Target, 4-carboxymuconolactone decarboxylase from an Acidimicrobiia bacterium: MGYRKRAWGTVGSMTEPRQPDVLSRLPIPEEVRDDVMEMLRVGPSAVWGRPVLSRRERSLATIAMMTAIGNEFAIREHIIMGLDSFGLSREEICEVMIQAAIYAGFPAAMKAFEIAIDVFAERDAAD

Starting antibody Fv: VH: QVQLVQSGPEVKKPGTSMKISCKASGFSFSAYSTQWVRQARGQRLEWIGWILNYFGITNYAQKFQERVTITRDMSTSTAYMELSSLRSEDTAVYYCAATDGYYDAMLYWGQGTLVTVSS VL: DIQMTQSPSSLSASVGDRVTITCRASQSVYGELNWYQQKPGRAPKLLIYAAKNLQSGVPSRFSGSGSGTDFTLTISSLQPEDFATYYCQQVAGHTLTFGQGTKLEIK

Computed backbone of the complex, before any changes:
């Protein structure tokens, strides 16, 4: 979501009224809109609960994929969530980006490192 | 209104089975897991297992692995927990809860079902 | 299974007090720990998820902290409605084990 900077890790409490979905502007054909909106709204929850991979392992994989794709918002949000919710270390996050430098390219990895440095600095300043 | 409604209390003899229903309303059943927890009088909460409602995948505590079956019916938004070979130690209040997959946080709870196992 | 030990087992406190309840895991659970409140005869209620995130609708006097093996639930200024039993639960392992609970009573 580029328009409103919402963290993935704050995916909603079911006790609060939902704001109008900012995803309503997406170019989704009417025939599949309800199904696609349901997937976009709740899909991560269903997949992240699958047991063969731990949430830590899923977090590492997600950061790697977002780094390779180059989605800066998602890279940032998944670094935060990995640190705060899934017990990733800064070193583990950096290792994922080192891996991505080889298999997704150095420019993608350098962008991800820039984002990680900003997140780490924000955390150091908050102490 | 978000709600989980469980079936009523049961009195069972040792060696029999019991099956509790948990009907969800007011939220997207497919987006959540259903978890089952019990609490004997004066004891801690004890986790039994969960089902990922969307996929039908289950996970059981090892203690219950041989006796518990958790299922769901997507068309009625209802989860079920069956416990076989009942013993007096199985006397407890049984809860269902709806949880998200990110955190396994039990957001919505059923009212509880008392199951009494006695001869 | 990962064992969860809460301290204290019971606690008496006055309205307005700061209350601290701890939870220790037998091995690292990272940040995968949830806190619940249970009143007698009622189902538990989620307070804190993923160690430190306040559930919507829970008063801001509740807070959670910790990672790894040591976790804390804090009530900054105790209110009459806070007398209950509090449970931690780890969700990192295969079996999602609860602590034994901490009963909070009015002094």
């Amino acid at each position: 979501m580029g328009y409103r900077k919402r963290a993935w890790g704050t995916v909603g409490s079911m006790t609060e009224p939902r704001q109008p979905d900012v995803l309503s502007r997406l170019p989704i054909p009417e025939e599949v809109r309800d199904d696609v909106m349901e997937m976009l709204r709740v899909g991560p929850s269903a997949v992240w609960g699958r047991p063969v991979l731990s949430r830590r392992e899923r977090s590492l994989a997600t950061i790697a994929m977002m780094t390779a794709i180059g989605n800066e918002f998602a890279i940032r949000e998944h670094i935060i969530m990995g640190l705060d919710s899934f017990g990733l270390s800064r070193e583990e996050i950096c290792e994922v980006m080192i891996q991505a430098a080889i298999y997704a390219g150095f420019p993608a990895a350098m962008k991800a490192f820039e984002i990680a440095i900003d997140v780490f600095a924000e955390r150091d300043a908050a102490d | 209104q978000v709600q989980l409604v469980q079936s009523g209390p049961e009195v069972k003899k040792p060696g029999t089975s019991m099956k509790i229903s948990c009907k969800a309303s007011g939220f997207s059943f497919s987006a959540y897991s259903t978890q089952w927890v019990r609490q004997a009088r004066g004891q801690r909460l004890e986790w039994i297992g969960w089902i990922l409602n969307y996929f039908g995948i289950t996970n059981y505590a090892q203690k219950f692995q041989e006796r518990v079956t958790i299922t769901r019916d997507m068309s009625t938004s209802t989860a079920y927990m069956e416990l076989s070979s009942l013993r007096s130690e199985d006397t407890a209040v049984y809860y269902c809860a709806a949880t998200d997959g990110y955190y396994d946080a039990m957001l919505y709870w059923g009212q509880g079902t008392l199951v009494t196992v006695s001869s | 299974d990962i064992q969860m030990t809460q301290s204290p087992s019971s606690l008496s406190a006055s309205v307005g007090d700061r209350v601290t309840i701890t939870c220790r895991a037998s091995q690292s659970v990272y940040g995968e720990l949830n806190w619940y409140q249970q009143k007698p005869g009622r189902a538990p209620k989620l307070l804190i998820y993923a160690a430190k995130n306040l559930q919507s609708g829970v008063p801001s006097r509740f807070s959670g902290s910790g990672s790894g093996t040591d976790f804390t639930l804090t009530i900054s200024s105790l209110q009459p409605e806070d007398f209950a039993t509090y449970y931690c639960q780890q969700v990192a392992g295969h079996t999602l084990t609860f602590g034994q609970g901490t009963k909070l009573e009015i002094k």

The site centered on a mostly helical stretch from V42 to R56 and a second patch at D84 to G87. CDR-H2 covered A46 and G49 to P51, while the CDR-H3 backbone hydrogen-bonded to S45 and R55. VH D104 and VL E32 both formed salt bridges with R55.

Binder residues are marked VH or VL, unmarked residues are the target's, and numbering runs sequentially along each chain. Every structure and binding outcome here came from computation, not experiment.

Engineered into the starting design, VH L52->F and VL N53->D loosened predicted binding. The leucine had rested against G49 and R50, and the asparagine had grazed S85. The variant could not be placed reliably, so its contacts offered no explanation.

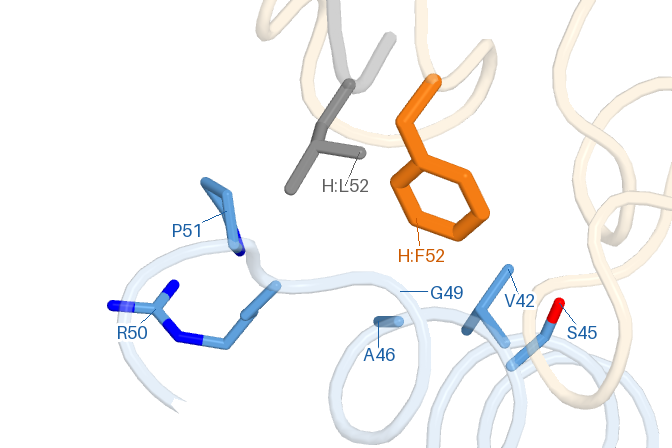
VH L52->F near G49 and R50, with the old side chain gray, the new one orange and target residues blue. Each close-up shows one of several predicted models, with close polar atoms joined by dashes; some don't hold up in repeat predictions, and the text doesn't count them.

The predicted affinity of the variant with VH S28->T, VH D104->F and VL V29->I came out about even, and the start remained the working design. The pose shifted, the threonine lacked serine's hydrogen bond to E38, and VL 29 still made no lasting contact. The phenylalanine lay against G49 and R55, suggesting that packing could stand in for the aspartate's salt bridge.

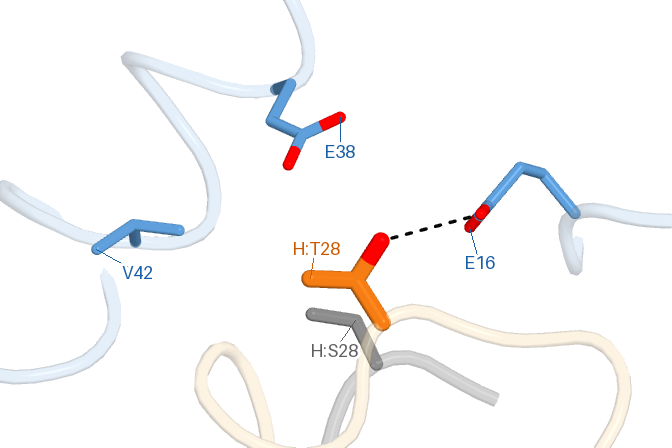
VH S28->T with target E16, E38 and V42.

With VH D104->N and VH L107->Y, the modelled hold on the target tightened, and both were kept. The asparagine stayed against R55 without the charge pair, while the tyrosine reached R18 from a previously idle position. An aromatic face suits arginine's flat guanidinium group, but the pose also moved and neither substitution was tested alone.

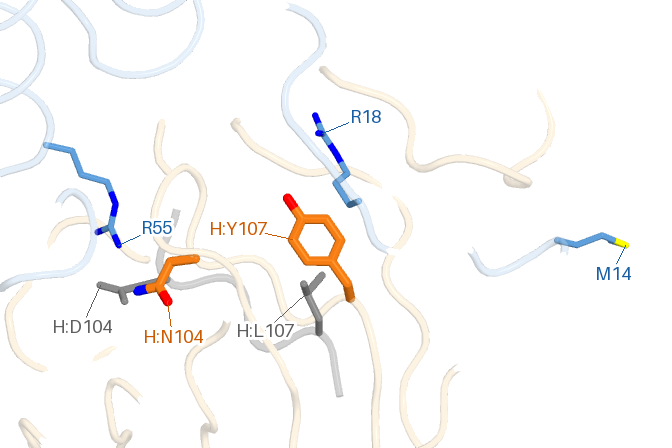
VH D104->N and VH L107->Y with target M14, R18 and R55.

Once VL G31->L, VL N53->R and VL V91->Y went in, the working design was outperformed in the prediction, and all three were carried forward. Leucine filled in against D84 and G87 where glycine had offered little surface, and tyrosine made fuller contact with R55 than valine had. The arginine gained a salt bridge to D21, although it sat near the like-charged R18.

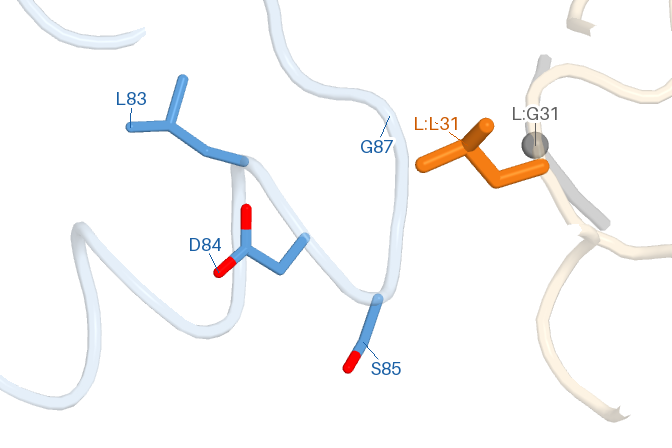
VL G31->L with target L83, D84, S85 and G87.

Introduced together, VH S28->T, VH S30->A and VH Y103->F tightened predicted binding and joined the working design. The alanine stayed on V42 and the phenylalanine on S85, but the hydrogen bonds from VH 28 to E38 and from VH 103 to S85 disappeared. These contacts did not explain the gain.

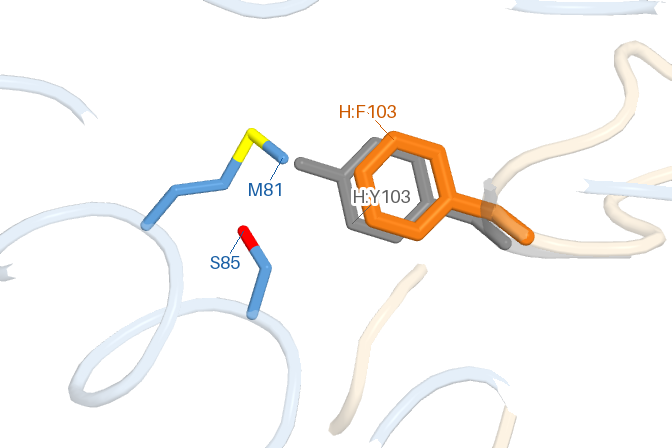
VH Y103->F with target M81 and S85.

The computed affinity of the VH Y102->P, VL S56->G variant came out far behind the working design. The tyrosine had spanned P20, P44, S45 and W48. In a shifted pose, proline kept the backbone hydrogen bond to R55 but lay against only W48 and F86, so losing the large ring was the likely cost. The glycine gave up just a glancing contact with R18.

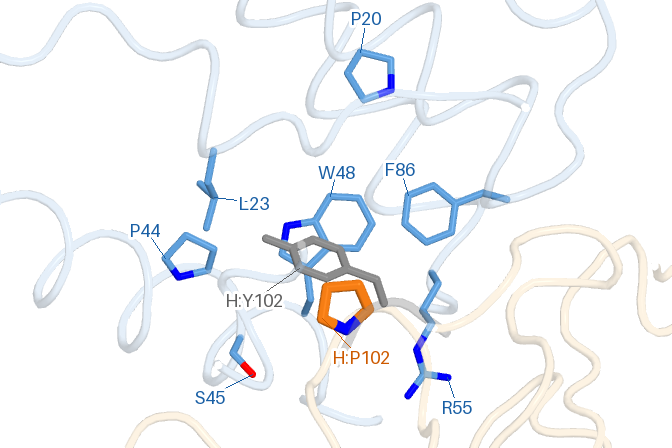
VH Y102->P with target P20, P44, S45, W48, R55 and F86.

With VH L52->F and VH G101->E, the predicted hold loosened sharply. No reliable pose emerged to show why. The glycine had bonded through its backbone to S45 and R55, and the leucine had sat on G49 and R50, so crowding at either close approach was plausible.

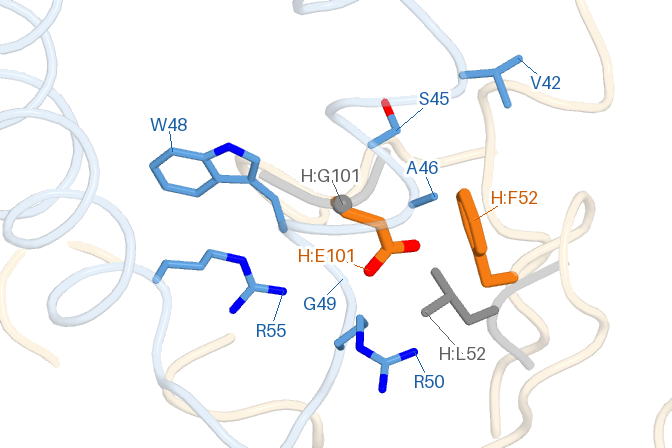
VH G101->E and VH L52->F with target S45, G49, R50 and R55.

Against a variant carrying VH F55->W, VH G101->T and VL A50->Q, the working design was by far the better predicted binder. The new residues added hydrogen bonds to the backbones of A46, S45 and D84, respectively, and the threonine pressed on S45 and G49. However, VH A31 lost its bond to S45, VH Y108 left P17 and VL L31 left D84. The added bulk may have disturbed an existing fit.

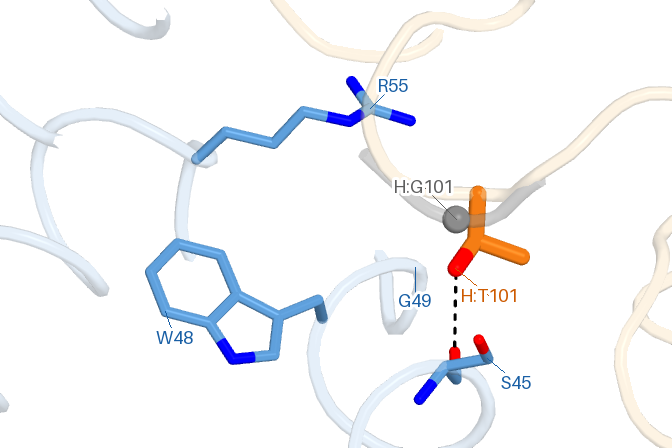
VH G101->T with target S45, W48, G49 and R55.

Engineered in alone, VH F27->R weakened predicted binding. The phenylalanine had only brushed E16, whereas the arginine formed a salt bridge with E38. Meanwhile VH Y108 came off P17, and VL H94 came off G49 and R55, losses that apparently outweighed the new charge pair.

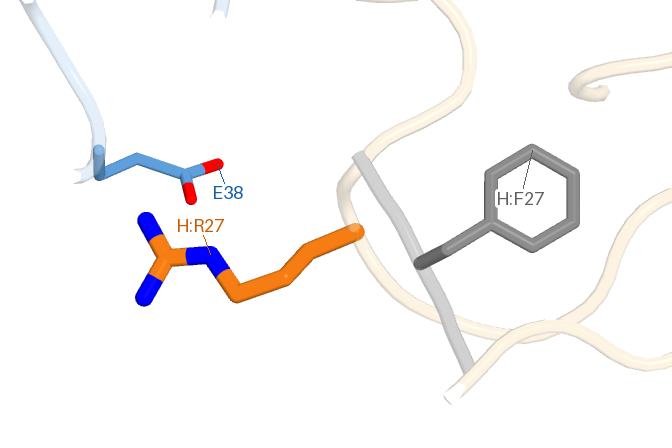
VH F27->R with target E38, the old binder overlaid on the new pose.

The predicted affinity of the variant with VH W50->L, VH Y108->L and VL Y30->E fell behind. The glutamate added a salt bridge to R56, but neither leucine engaged the target. The tryptophan had covered P51, and VH Y108 had lain along T15 to P17, hydrogen-bonding to the backbone. Aromatic rings stack well on proline, and losing two probably cost more than the bridge returned.

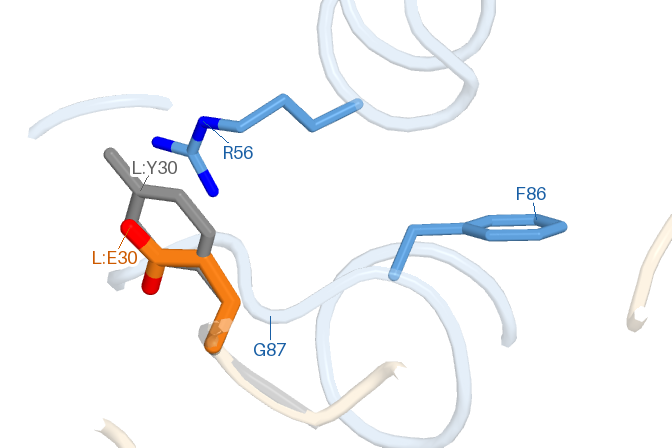
VL Y30->E with target R56, F86 and G87.

With VL A92->E, the modelled hold tightened, and the substitution was kept. Neither residue touched the target consistently, so direct contacts gave no reason. Longer-range attraction to this arginine-rich site was one possibility.

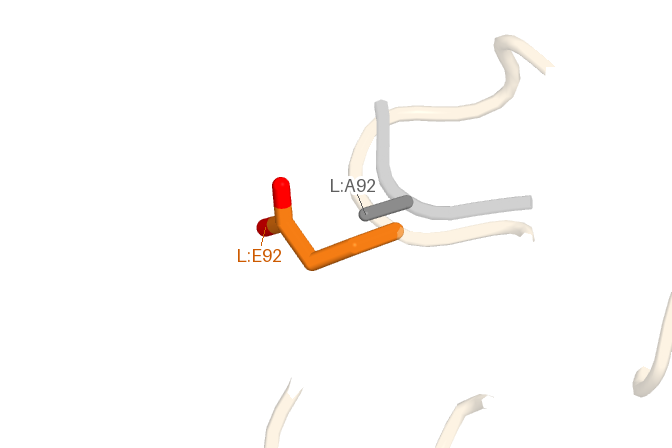
VL A92->E, with no target residue near enough to draw.

When VH F27->Y, VH L52->D and VH N104->E were combined, the working design remained much the stronger predicted binder. VH 27 stayed out of contact, and the glutamate restored a salt bridge to R55. The aspartate merely skimmed A46, where leucine had covered A46, G49 and R50. The pose moved, and CDR-H1 lost contacts with V42 and S45. A carboxylate, costly to strip of water, may have been a poor match for VH 52.

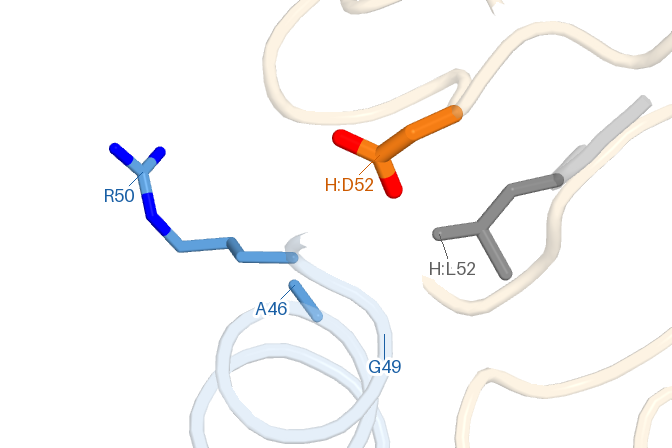
VH L52->D with target A46, G49 and R50.

Built into the working design, VH Y32->I, VH Y102->F and VL H94->N loosened computed binding. The isoleucine still met P17, and the phenylalanine retained the ring's packing but lost the hydrogen bond to the S45 backbone. The asparagine kept P51 and bonded to R55, but lacked histidine's bonds to the R50 and L53 backbones. VH N104 also lost its bond to R55. These polar losses probably mattered, despite new contacts from VH D100 to P17 and R18.

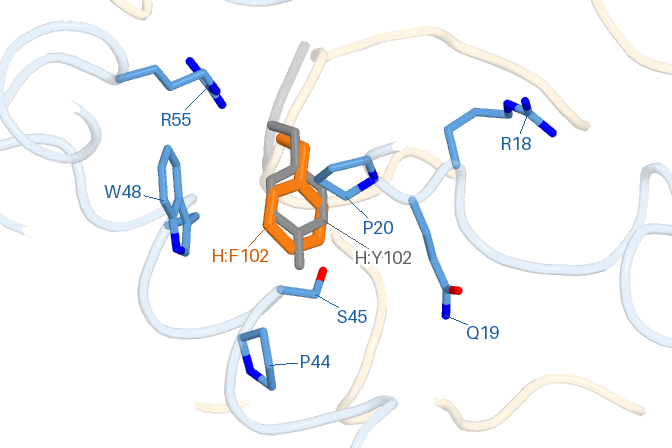
VH Y102->F with target Q19, P20, P44, S45, W48 and R55.

The expected affinity of the VH A30->Y, VH W50->Q variant came out far behind. Tyrosine touched V42 as alanine had, while glutamine failed to replace tryptophan on P51. The pose shifted, taking VH L52 off A46 and G49 and breaking the bond from VH A31 to S45. Either the added bulk or the missing ring could have been responsible.

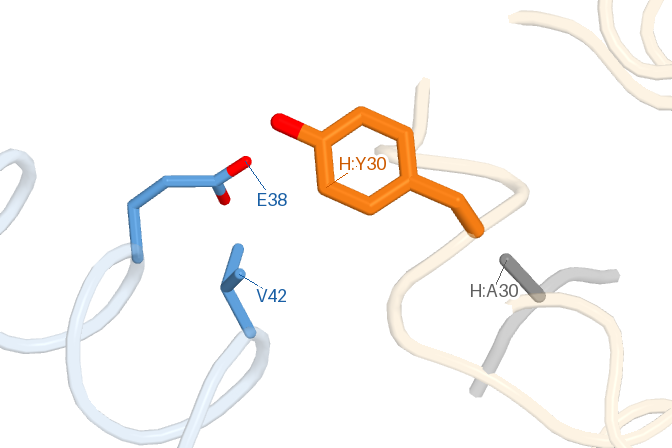
VH A30->Y with target E38 and V42.

With VH F27->T, VH F55->W and VH G101->V, the predicted hold loosened. The threonine made no lasting contact, the tryptophan again bonded to the A46 backbone, and the valine sat against S45, W48 and G49. Both VH 101 and VH A31 lost their backbone bonds to S45, consistent with a side chain intruding where glycine had allowed a close approach.

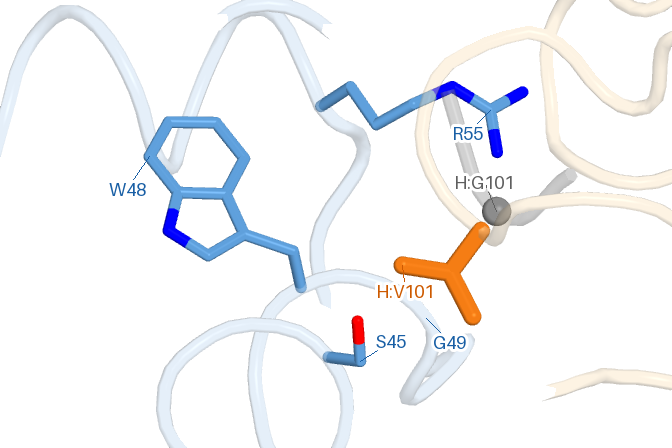
VH G101->V with target S45, W48, G49 and R55.

After VH L52->N, the working design was roughly matched as a predicted binder and was left unchanged. Leucine's packing on A46, G49 and R50 gave way to a hydrogen bond with the A46 backbone, and VH F55 picked up V47. A neutral residue of similar size appeared to be a fair trade.

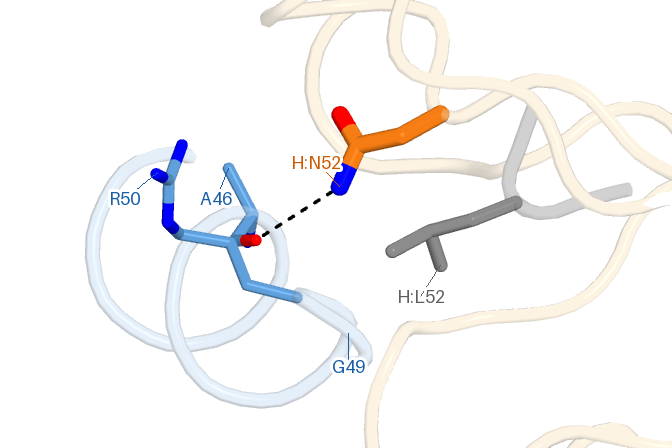
VH L52->N with target A46, G49 and R50.

The best design overall carried VH S28->T, S30->A, Y103->F, D104->N and L107->Y, with VL G31->L, N53->R, V91->Y and A92->E. It was predicted to bind far better than the start, with moderate confidence in the modelled interface.

Final design: VH: QVQLVQSGPEVKKPGTSMKISCKASGFTFAAYSTQWVRQARGQRLEWIGWILNYFGITNYAQKFQERVTITRDMSTSTAYMELSSLRSEDTAVYYCAATDGYFNAMYYWGQGTLVTVSS VL: DIQMTQSPSSLSASVGDRVTITCRASQSVYLELNWYQQKPGRAPKLLIYAAKRLQSGVPSRFSGSGSGTDFTLTISSLQPEDFATYYCQQYEGHTLTFGQGTKLEIK

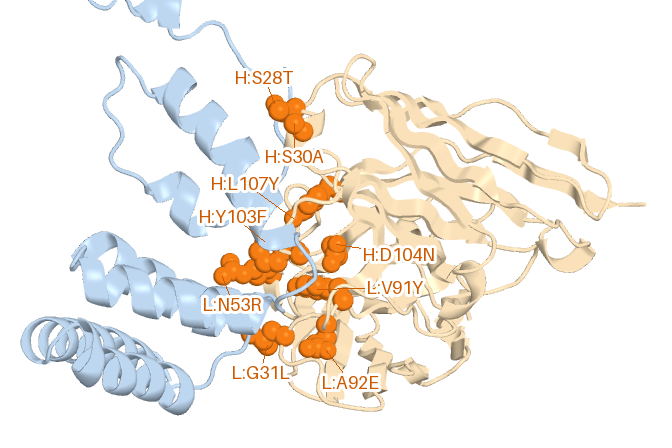
The final complex, with the target pale blue, the binder pale orange and side chains that differ from the start as orange spheres.

At the center of this site, the predictions favored glycine at VH 101, its backbone bonded to S45 and R55, and tyrosine at VH 102, spread across P20, P44, S45 and W48. Neutral asparagine at VH 104 was enough for R55. Around this core they favored rings: VH W50 on P51, VH F103 on S85, VH Y107 on R18, VH Y108 on P17, and VL H94 bonding to the R50 and L53 backbones. VH 52 accepted leucine or asparagine. The preferred light chain also had leucine at VL 31 against the D84 patch, arginine at VL 53 for D21, and glutamate at VL 92, the only gain traced to a single substitution.

The predictions disfavored variants with a side chain at VH 101, phenylalanine or aspartate at VH 52, or no aromatic ring at VH 50, 102 or 108, though each of these came with other substitutions. New salt bridges to E38, R55 or R56 did not improve predicted binding when established packing was lost alongside them.